# Reading an antibody interface on the FDX-ACB domain

The starting design is an antibody Fv whose loops sit against a mostly helical surface of the FDX-ACB domain of human mitochondrial phenylalanine–tRNA ligase. All structures and binding effects here are computed, not measured.

Target: SKYPAVINDISFWLPSENYAENDFYDLVRTIGGDLVEKVDLIDKFVHPKTHKTSHCYRITYRHMERTLSQREVRHIHQALQEAAVQLLGVEGR

Starting design: VH: QVQLVQSGAEVKKPGASVKVSCKAFGYIDTRYSIHWVRQAPGQGLEWVGWILLNTGSTRYAQKFQGRVTMTRDTSISTAYMELSRLRSDDTAVYYCARIDKKTLLGFASWGQGTMVTVSS VL: DIQMTQSPSSVSASVGDRVTIACQASQYIGTLLNWYQQRPGKAPQLLIYKASTLQSGVPSRFSGSGSGTDFTLTINSLQPEDFATYYCQQSLLVPRTFGGGTKLEIK

Predicted structure:
Amino acid sequence: SKYPAVINDISFWLPSENYAENDFYDLVRTIGGDLVEKVDLIDKFVHPKTHKTSHCYRITYRHMERTLSQREVRHIHQALQEAAVQLLGVEGR
Amino acid sequence: QVQLVQSGAEVKKPGASVKVSCKAFGYIDTRYSIHWVRQAPGQGLEWVGWILLNTGSTRYAQKFQGRVTMTRDTSISTAYMELSRLRSDDTAVYYCARIDKKTLLGFASWGQGTMVTVSS
Amino acid sequence: DIQMTQSPSSVSASVGDRVTIACQASQYIGTLLNWYQQRPGKAPQLLIYKASTLQSGVPSRFSGSGSGTDFTLTINSLQPEDFATYYCQQSLLVPRTFGGGTKLEIK
Repeated sequence: SKYPAVINDISFWLPSENYAENDFYDLVRTIGGDLVEKVDLIDKFVHPKTHKTSHCYRITYRHMERTLSQREVRHIHQALQEAAVQLLGVEGR
Repeated sequence: QVQLVQSGAEVKKPGASVKVSCKAFGYIDTRYSIHWVRQAPGQGLEWVGWILLNTGSTRYAQKFQGRVTMTRDTSISTAYMELSRLRSDDTAVYYCARIDKKTLLGFASWGQGTMVTVSS
Repeated sequence: DIQMTQSPSSVSASVGDRVTIACQASQYIGTLLNWYQQRPGKAPQLLIYKASTLQSGVPSRFSGSGSGTDFTLTINSLQPEDFATYYCQQSLLVPRTFGGGTKLEIK
């Protein structure tokens, strides 16, 4: 696409059980739809004392036919962060 | 198939508080988002807020901020909604509802509702 | 807050008719639009989520369509049990907001 990307990261602590990366990818596809070009897992971290695992995903927002506004991307990204907490049991970082 | 069962009807005077309970039965997974929605007689649906049963985290509609408190007791899979400084326009049926992963953020399960009547 | 405008507020129709109900969001919500049926004296029940996906157990005469800001619920071949009030609801942002409802009366 010739239109610019808007890149946003989302980090969270995983729940103690029942987390799958594909559940997050499915959630991003459902909420972001055609506004999401790709999602990359860019970091995994295990806290040395608590043993909690954190993931960081990079979401590239881009539309094939127009420039995305900062407001619409912010709204979609915020909705994704809230949905992950409510549906996947993650804790925002 | 989660069933939500709510506490019984309440009659309150203006200025009082009410606490409504919502107990979840059936398969309990680790994601316990319970939402509260109210409906005044003859009126539409109004979202009040949500609580996560596992962490106790909450979000409230701005209209209710400062008057509503949502809590939970994880040992009995129960969420609570307390509304303070009641006034006559708080008269409504209060529902609890649950989202799940399949329906995304749709309210897949609803409690039977609790009628709260605020009258002088 | 995202306002949801629902029309018509009421409709009378006969068994066998096709009924459509419109819902408009005040801003883009993608496909994060749900439809609920509420029969008199009962809690609402989820009919459709993600704009067009039927909830388990919902008869195929119900369908949803739309994306962005404009959405439609359609009931084909209306049945007597479809007498109820129907609500749309956006699930993109908090606070979750509902349309004003459409009361469907069977002639």

Binder residues are marked HC (heavy chain) or LC (light chain), and unmarked residues are the target's. Numbering is sequential along each chain, not an antibody scheme.

HC Ser33, HC His35 and HC Trp50 gather around Gln86, while the third heavy loop covers Leu87. Salt bridges join HC Arg59 to Glu82 and HC Lys101 to Asp23. The light chain lies against target Thr30, Ile31 and the helix carrying His75. Each round modifies the best design so far, called the reference, and only improvements are carried forward.

## Around Gln86 and Glu82

Round 1. Claim: the HC W50L variant is a better binder than the reference. Agree or disagree?

Prediction: Disagree; it is about equal. The tryptophan rests against Gln86, whereas leucine makes no lasting contact. HC Tyr32 now meets Gln86, which may compensate.

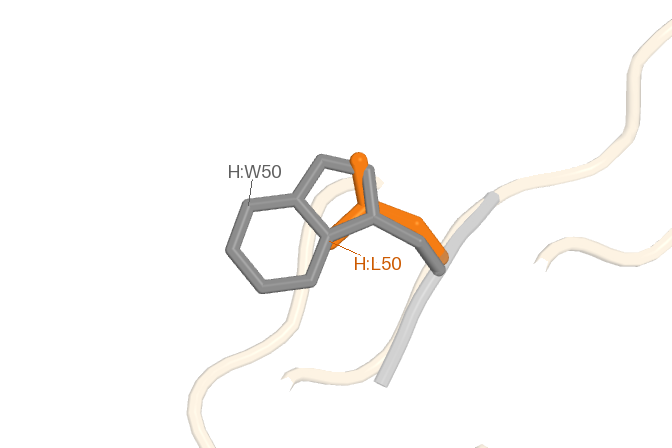
HC W50L, with the old binder overlaid on the new pose, shows the old side chain in gray and the new in orange, with no target residue (blue in close-ups) near enough to draw. Throughout, dashed lines are the polar contacts of just the one model drawn; the text goes by what most predictions agree on, which may be fewer bonds.

Round 2. Is HC R59N an upgrade?

Prediction: No, more of a sidegrade. The shorter, neutral asparagine gives up the salt bridge to Glu82. New contacts from HC Arg31 to Pro15 and Asn18 may offset the loss.

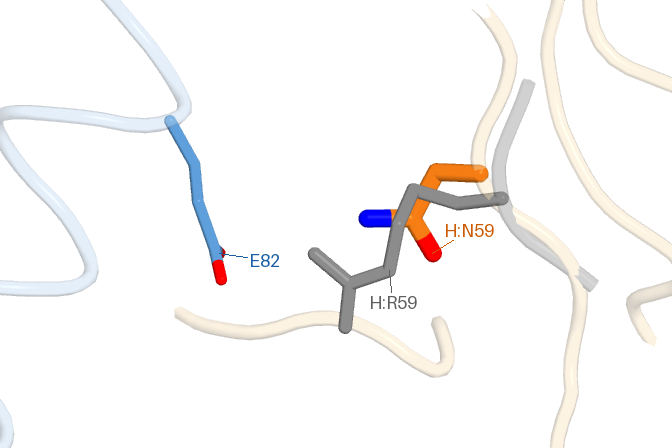
HC R59N is shown with target Glu82.

## The first light loop and the heavy loops

Round 3. Following LC G30Q, T31I and V94S, how does the binder compare with the reference?

Prediction: It binds far better and becomes the reference. Where glycine makes no stable contact, LC Gln30 hydrogen-bonds to the backbone of target Thr30 and Ile31. LC Ser94 bonds to Glu82 through both backbone and hydroxyl, where valine only grazes it. LC Ile31, like the threonine, just brushes Thr30. The new hydrogen bonds plausibly explain the gain, though no change is isolated.

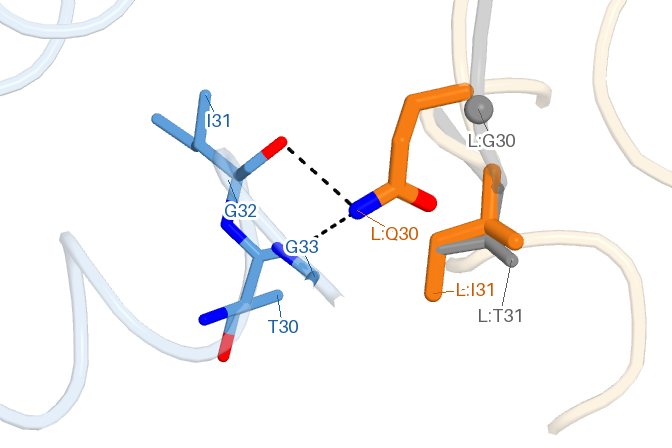
LC G30Q and T31I are shown with target Thr30, Ile31, Gly32 and Gly33.

Round 4. Briefly: what do HC L52Q, R59Y and I99E with LC Q30Y do to binding?

Prediction: They impair it. LC Tyr30 trades the bonds to the target backbone for packing against Ile31, Gly32, Gly33 and Ile76. HC Gln52 loses Val85, HC Tyr59 loses the salt bridge, and HC Glu99 leaves Gln86 while putting a charge beside nonpolar Leu87. Any of these could contribute.

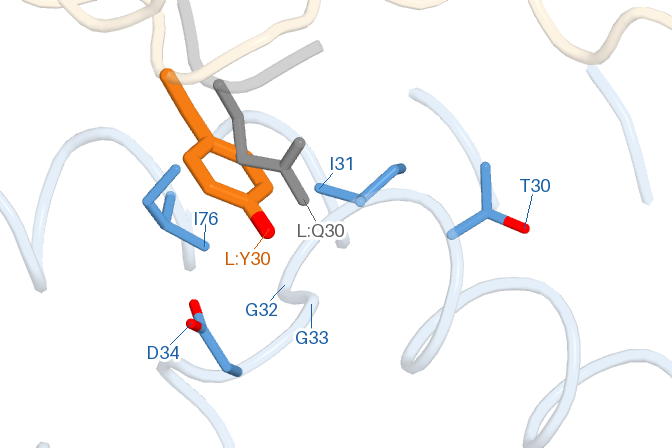
LC Q30Y is shown with target Thr30 through Asp34 and Ile76.

Round 5. Does HC N54G strengthen binding?

Prediction: No, binding stays about the same. The asparagine only skims Gly89, so removing its side chain probably costs little.

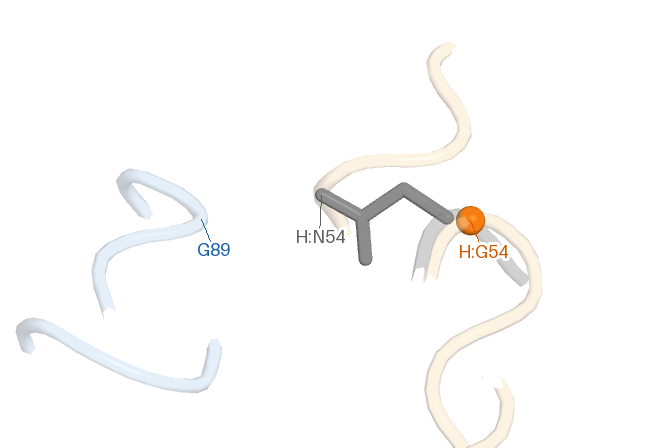
HC N54G is shown with target Gly89.

Round 6. A colleague expects the HC I99V variant to bind more poorly than the reference. Is that so?

Prediction: No, binding is comparable. Valine, one carbon smaller, lets go of Gln86 but keeps Leu87, suggesting that the extra reach is dispensable.

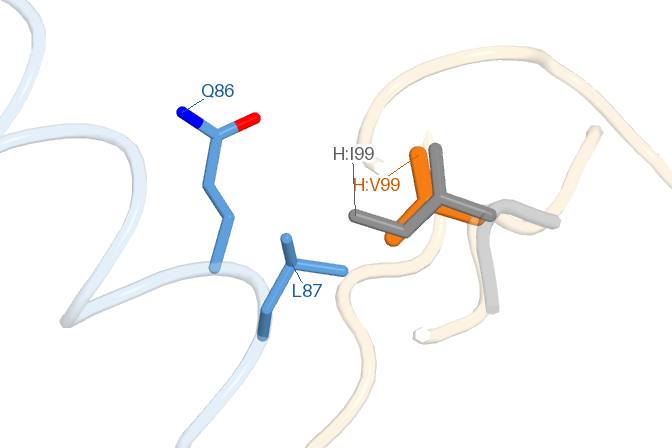
HC I99V is shown with target Gln86 and Leu87.

## The third light loop and the His75 helix

Round 7. Claim: HC S33H and D100M with LC L92I and S94M make a better binder. Agree or disagree?

Prediction: Disagree; this variant binds worse. LC Met94 keeps the backbone bond to Glu82 but has no hydroxyl to offer. HC His33 reaches Val85 yet loses serine's backbone bond to Gln86. LC Ile92 adds His75, and HC Met100 stays as marginal as the aspartate. The lost hydrogen bonds may outweigh the added packing.

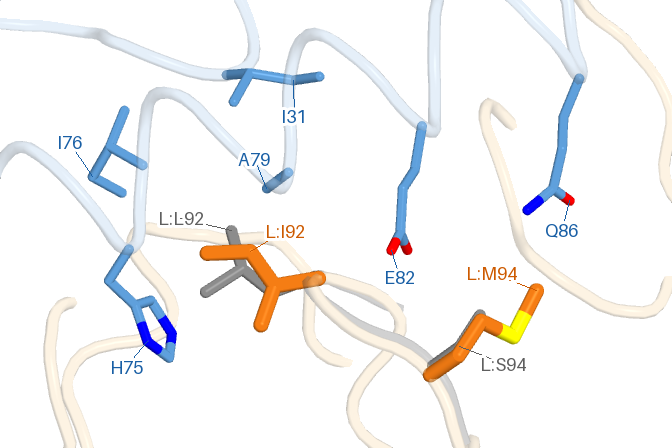
LC L92I and S94M are shown with target Ile31, His75, Ile76, Ala79, Glu82 and Gln86.

Round 8. Is LC L93A an upgrade?

Prediction: No, a downgrade. Leucine lies across His75, Gln78 and Ala79, on one face of the helix. Alanine holds none of them, its methyl group apparently too short.

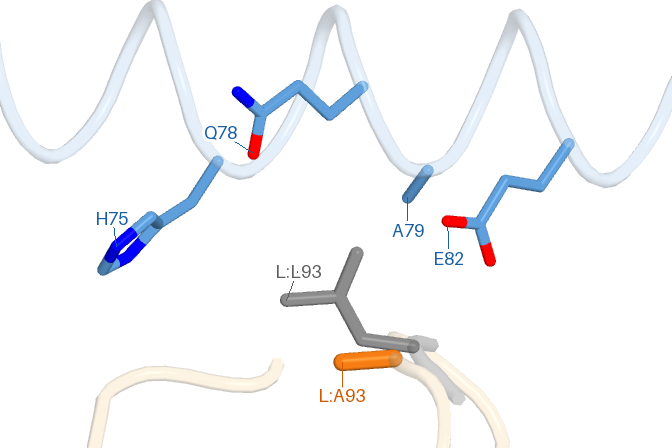
LC L93A is shown with target His75, Gln78, Ala79 and Glu82.

Round 9. Following LC L92F, how does binding compare with that of the reference?

Prediction: It is better, and the change is kept. In the reference, leucine touches only Ala79, while phenylalanine spans His75, Ile76 and Ala79. The broad ring likely covers this largely nonpolar patch more fully, even as LC Gln30 loses its bond to target Ile31.

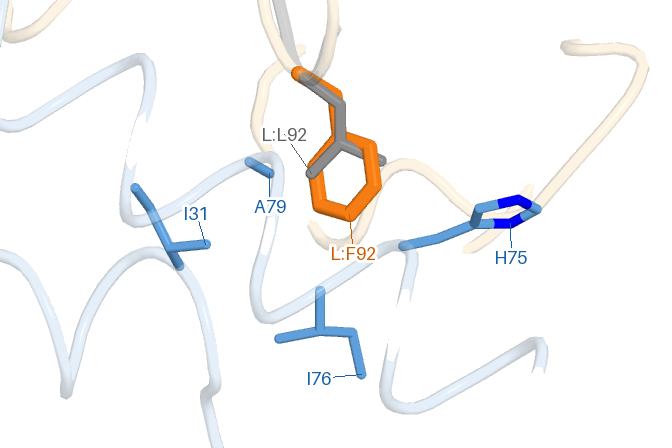
LC L92F is shown with target Ile31, His75, Ile76 and Ala79.

## The patch between Leu27 and Leu87

Round 10. Briefly: how do HC D100T and L104F with LC L32V affect binding?

Prediction: No appreciable effect. HC Phe104 adds target Ile31 to leucine's contacts with Leu27, Thr30 and Leu87, while the shorter LC Val32 withdraws from that same isoleucine, so the two may cancel. HC position 100 still only grazes Leu87.

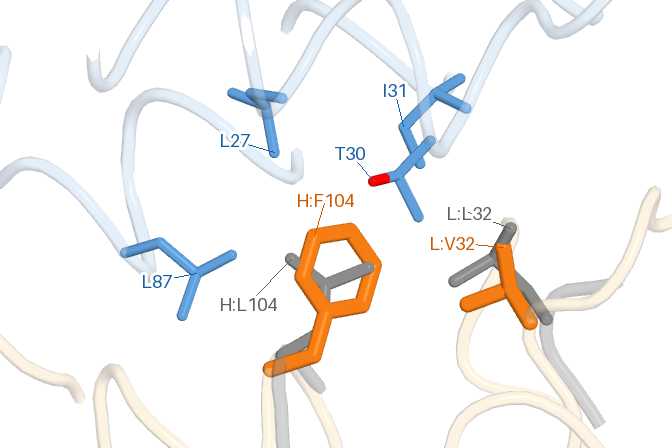
HC L104F and LC L32V are shown with target Leu27, Thr30, Ile31 and Leu87.

Round 11. Do HC Y32H, L52V and L104F with LC L32V strengthen binding?

Prediction: Yes, slightly, and all four enter the reference. HC Phe104 again takes over target Ile31 from LC position 32. HC His32 keeps tyrosine's contact with Leu87, and HC Val52 settles against Val85, which leucine hardly reaches. HC Ser33 and HC Trp50 gain hydrogen bonds to Gln86. Comparison with round 10 suggests that the shared pair of changes does not account for the gain by itself.

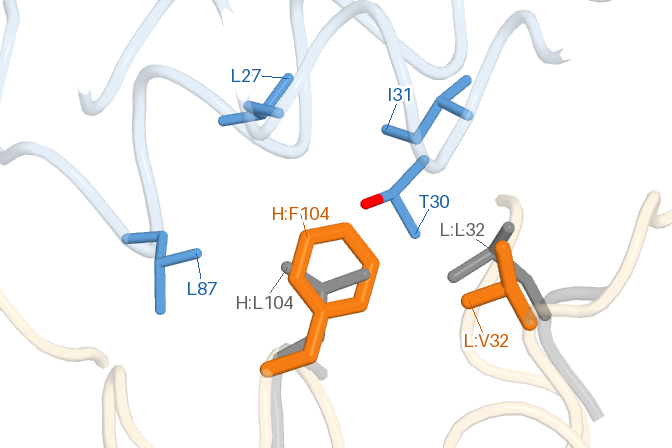
HC L104F and LC L32V appear beside target Leu27, Thr30, Ile31 and Leu87.

Round 12. A colleague expects HC L105W with LC Q27T and I31S to weaken binding. What is your opinion?

Prediction: It does, by a wide margin. HC Trp105 extends leucine's contact with Leu87 to Leu27, Ile31 and Ala83. Meanwhile LC Thr27 nearly loses His75, and LC Ser31 loses Thr30. Crowding by tryptophan or the thinner light-chain packing could be responsible.

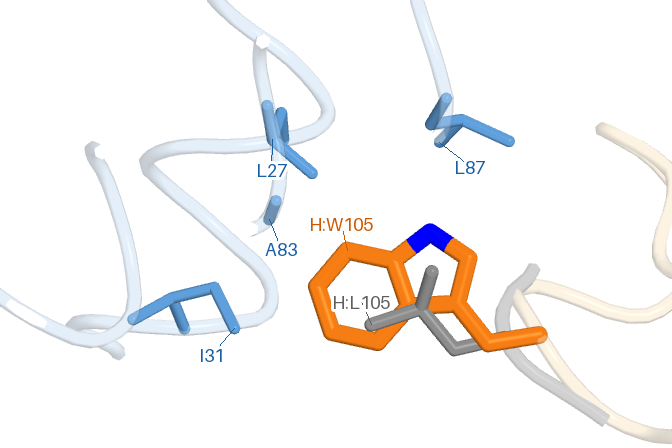
HC L105W is shown with target Leu27, Ile31, Ala83 and Leu87.

Round 13. Claim: the HC F104S variant is a better binder than the reference. Agree or disagree?

Prediction: Disagree; it is about equal, so phenylalanine stays. Serine gives up nearly all the ring's packing against target Leu27, Thr30, Ile31 and Leu87. The contacts do not clearly explain why this costs so little.

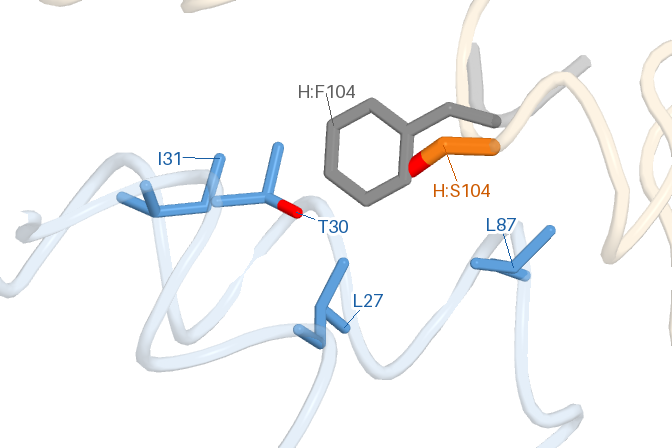
HC F104S is shown with target Leu27, Thr30, Ile31 and Leu87.

## Along the helix from His75 to Leu87

Round 14. Is HC S33T with LC I31Y and F92S an upgrade?

Prediction: No, a large downgrade. LC Ser92 hydrogen-bonds to His75 but abandons the ring's packing against target Ile31, His75, Ile76 and Ala79. HC Thr33 loses the side-chain bond to Gln86, while LC Tyr31 adds bonds to the backbone of Arg29 and Thr30. Round 9 makes the missing ring a likely cause, though it is not isolated here.

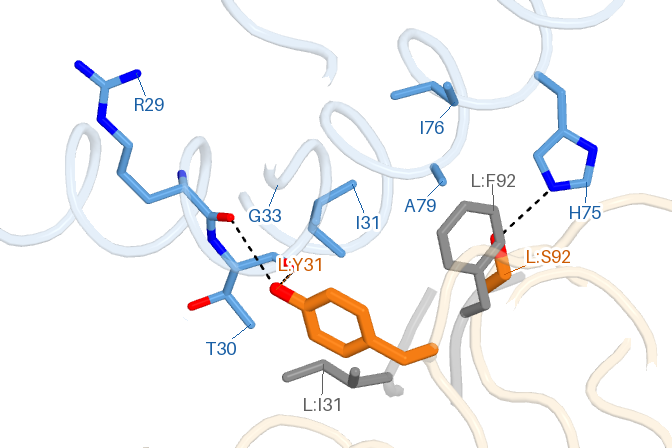
LC F92S and I31Y are shown with target Arg29, Thr30, Ile31, Gly33, His75, Ile76 and Ala79.

Round 15. Following LC L93W, how does the binder compare with the reference?

Prediction: It binds worse. Tryptophan keeps Gln78 and Ala79 but, like alanine, loses His75. With both a smaller and a larger residue falling short, leucine's shape appears to matter.

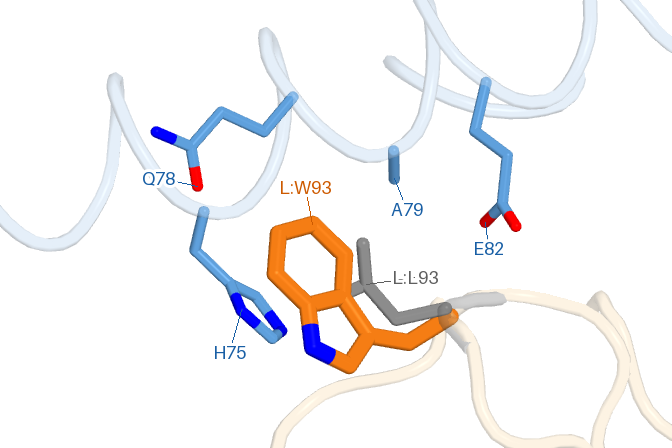
LC L93W is shown with target His75, Gln78, Ala79 and Glu82.

Round 16. Briefly: LC S94Y and binding?

Prediction: It impairs binding. The backbone bond to Glu82 survives, but the side-chain bond disappears, as with methionine. Tyrosine's hydroxyl probably sits too far out to replace serine's.

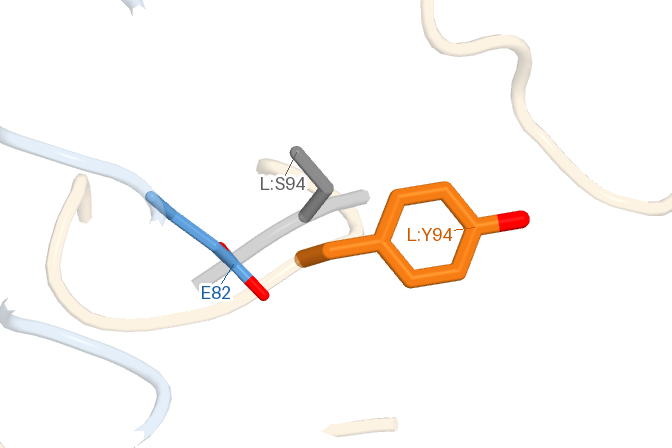
LC S94Y is shown with target Glu82.

Round 17. Do HC I99Q and K101H with LC Y28N strengthen binding?

Prediction: No, it stays about the same. HC Gln99 loosens from Gln86 and Leu87, and HC His101 swaps the Asp23 salt bridge for contact with Leu87. LC Asn28 keeps its backbone bond to His75 but loses tyrosine's packing against His75 and Ile76. A new bridge from HC Arg31 to Asp23 may partly compensate.

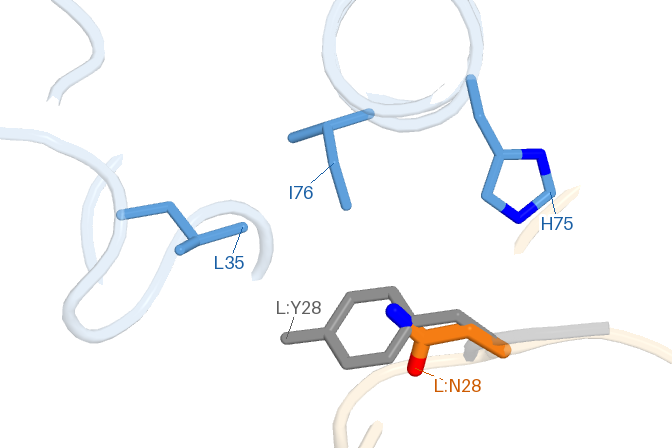
LC Y28N is shown with target Leu35, His75 and Ile76.

## What this target wants

The best design overall comes from round 11 and is predicted to bind far better than the start, with a confidently modelled interface. It carries HC Y32H, L52V and L104F, and LC G30Q, T31I, L32V, L92F and V94S.

Final design: VH: QVQLVQSGAEVKKPGASVKVSCKAFGYIDTRHSIHWVRQAPGQGLEWVGWIVLNTGSTRYAQKFQGRVTMTRDTSISTAYMELSRLRSDDTAVYYCARIDKKTFLGFASWGQGTMVTVSS VL: DIQMTQSPSSVSASVGDRVTIACQASQYIQIVLNWYQQRPGKAPQLLIYKASTLQSGVPSRFSGSGSGTDFTLTINSLQPEDFATYYCQQSFLSPRTFGGGTKLEIK

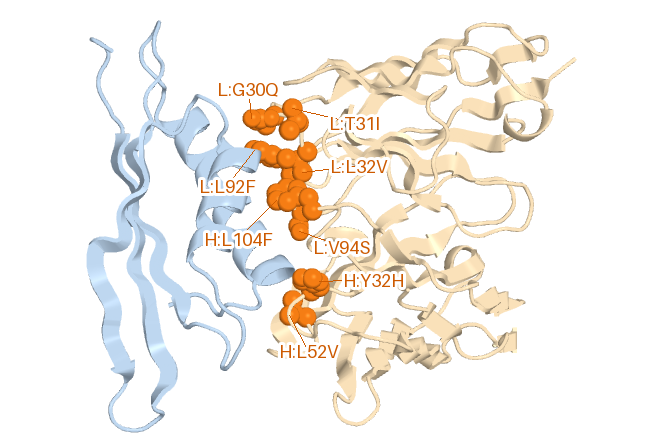
The final complex is shown with the target pale blue, the binder pale orange and side chains that differ from the start as orange spheres.

The predictions most clearly favor a close fit between the third light loop and the helix from His75 to Glu82: an aromatic ring at LC 92, a medium-sized leucine at LC 93 and a small hydroxyl at LC 94. Each preference has support from a single change. They also favor glutamine at LC 30 against the target backbone and serine at HC 33 beside Gln86, although that evidence comes only from grouped changes.

HC 50, 54, 59, 99 and 104 each tolerate a smaller residue at little predicted cost. The predictions argue against alanine or tryptophan at LC 93 and long side chains at LC 94. Less certainly, they also disfavor a small polar residue at LC 92 and tryptophan at HC 105, despite the extra surface it touches.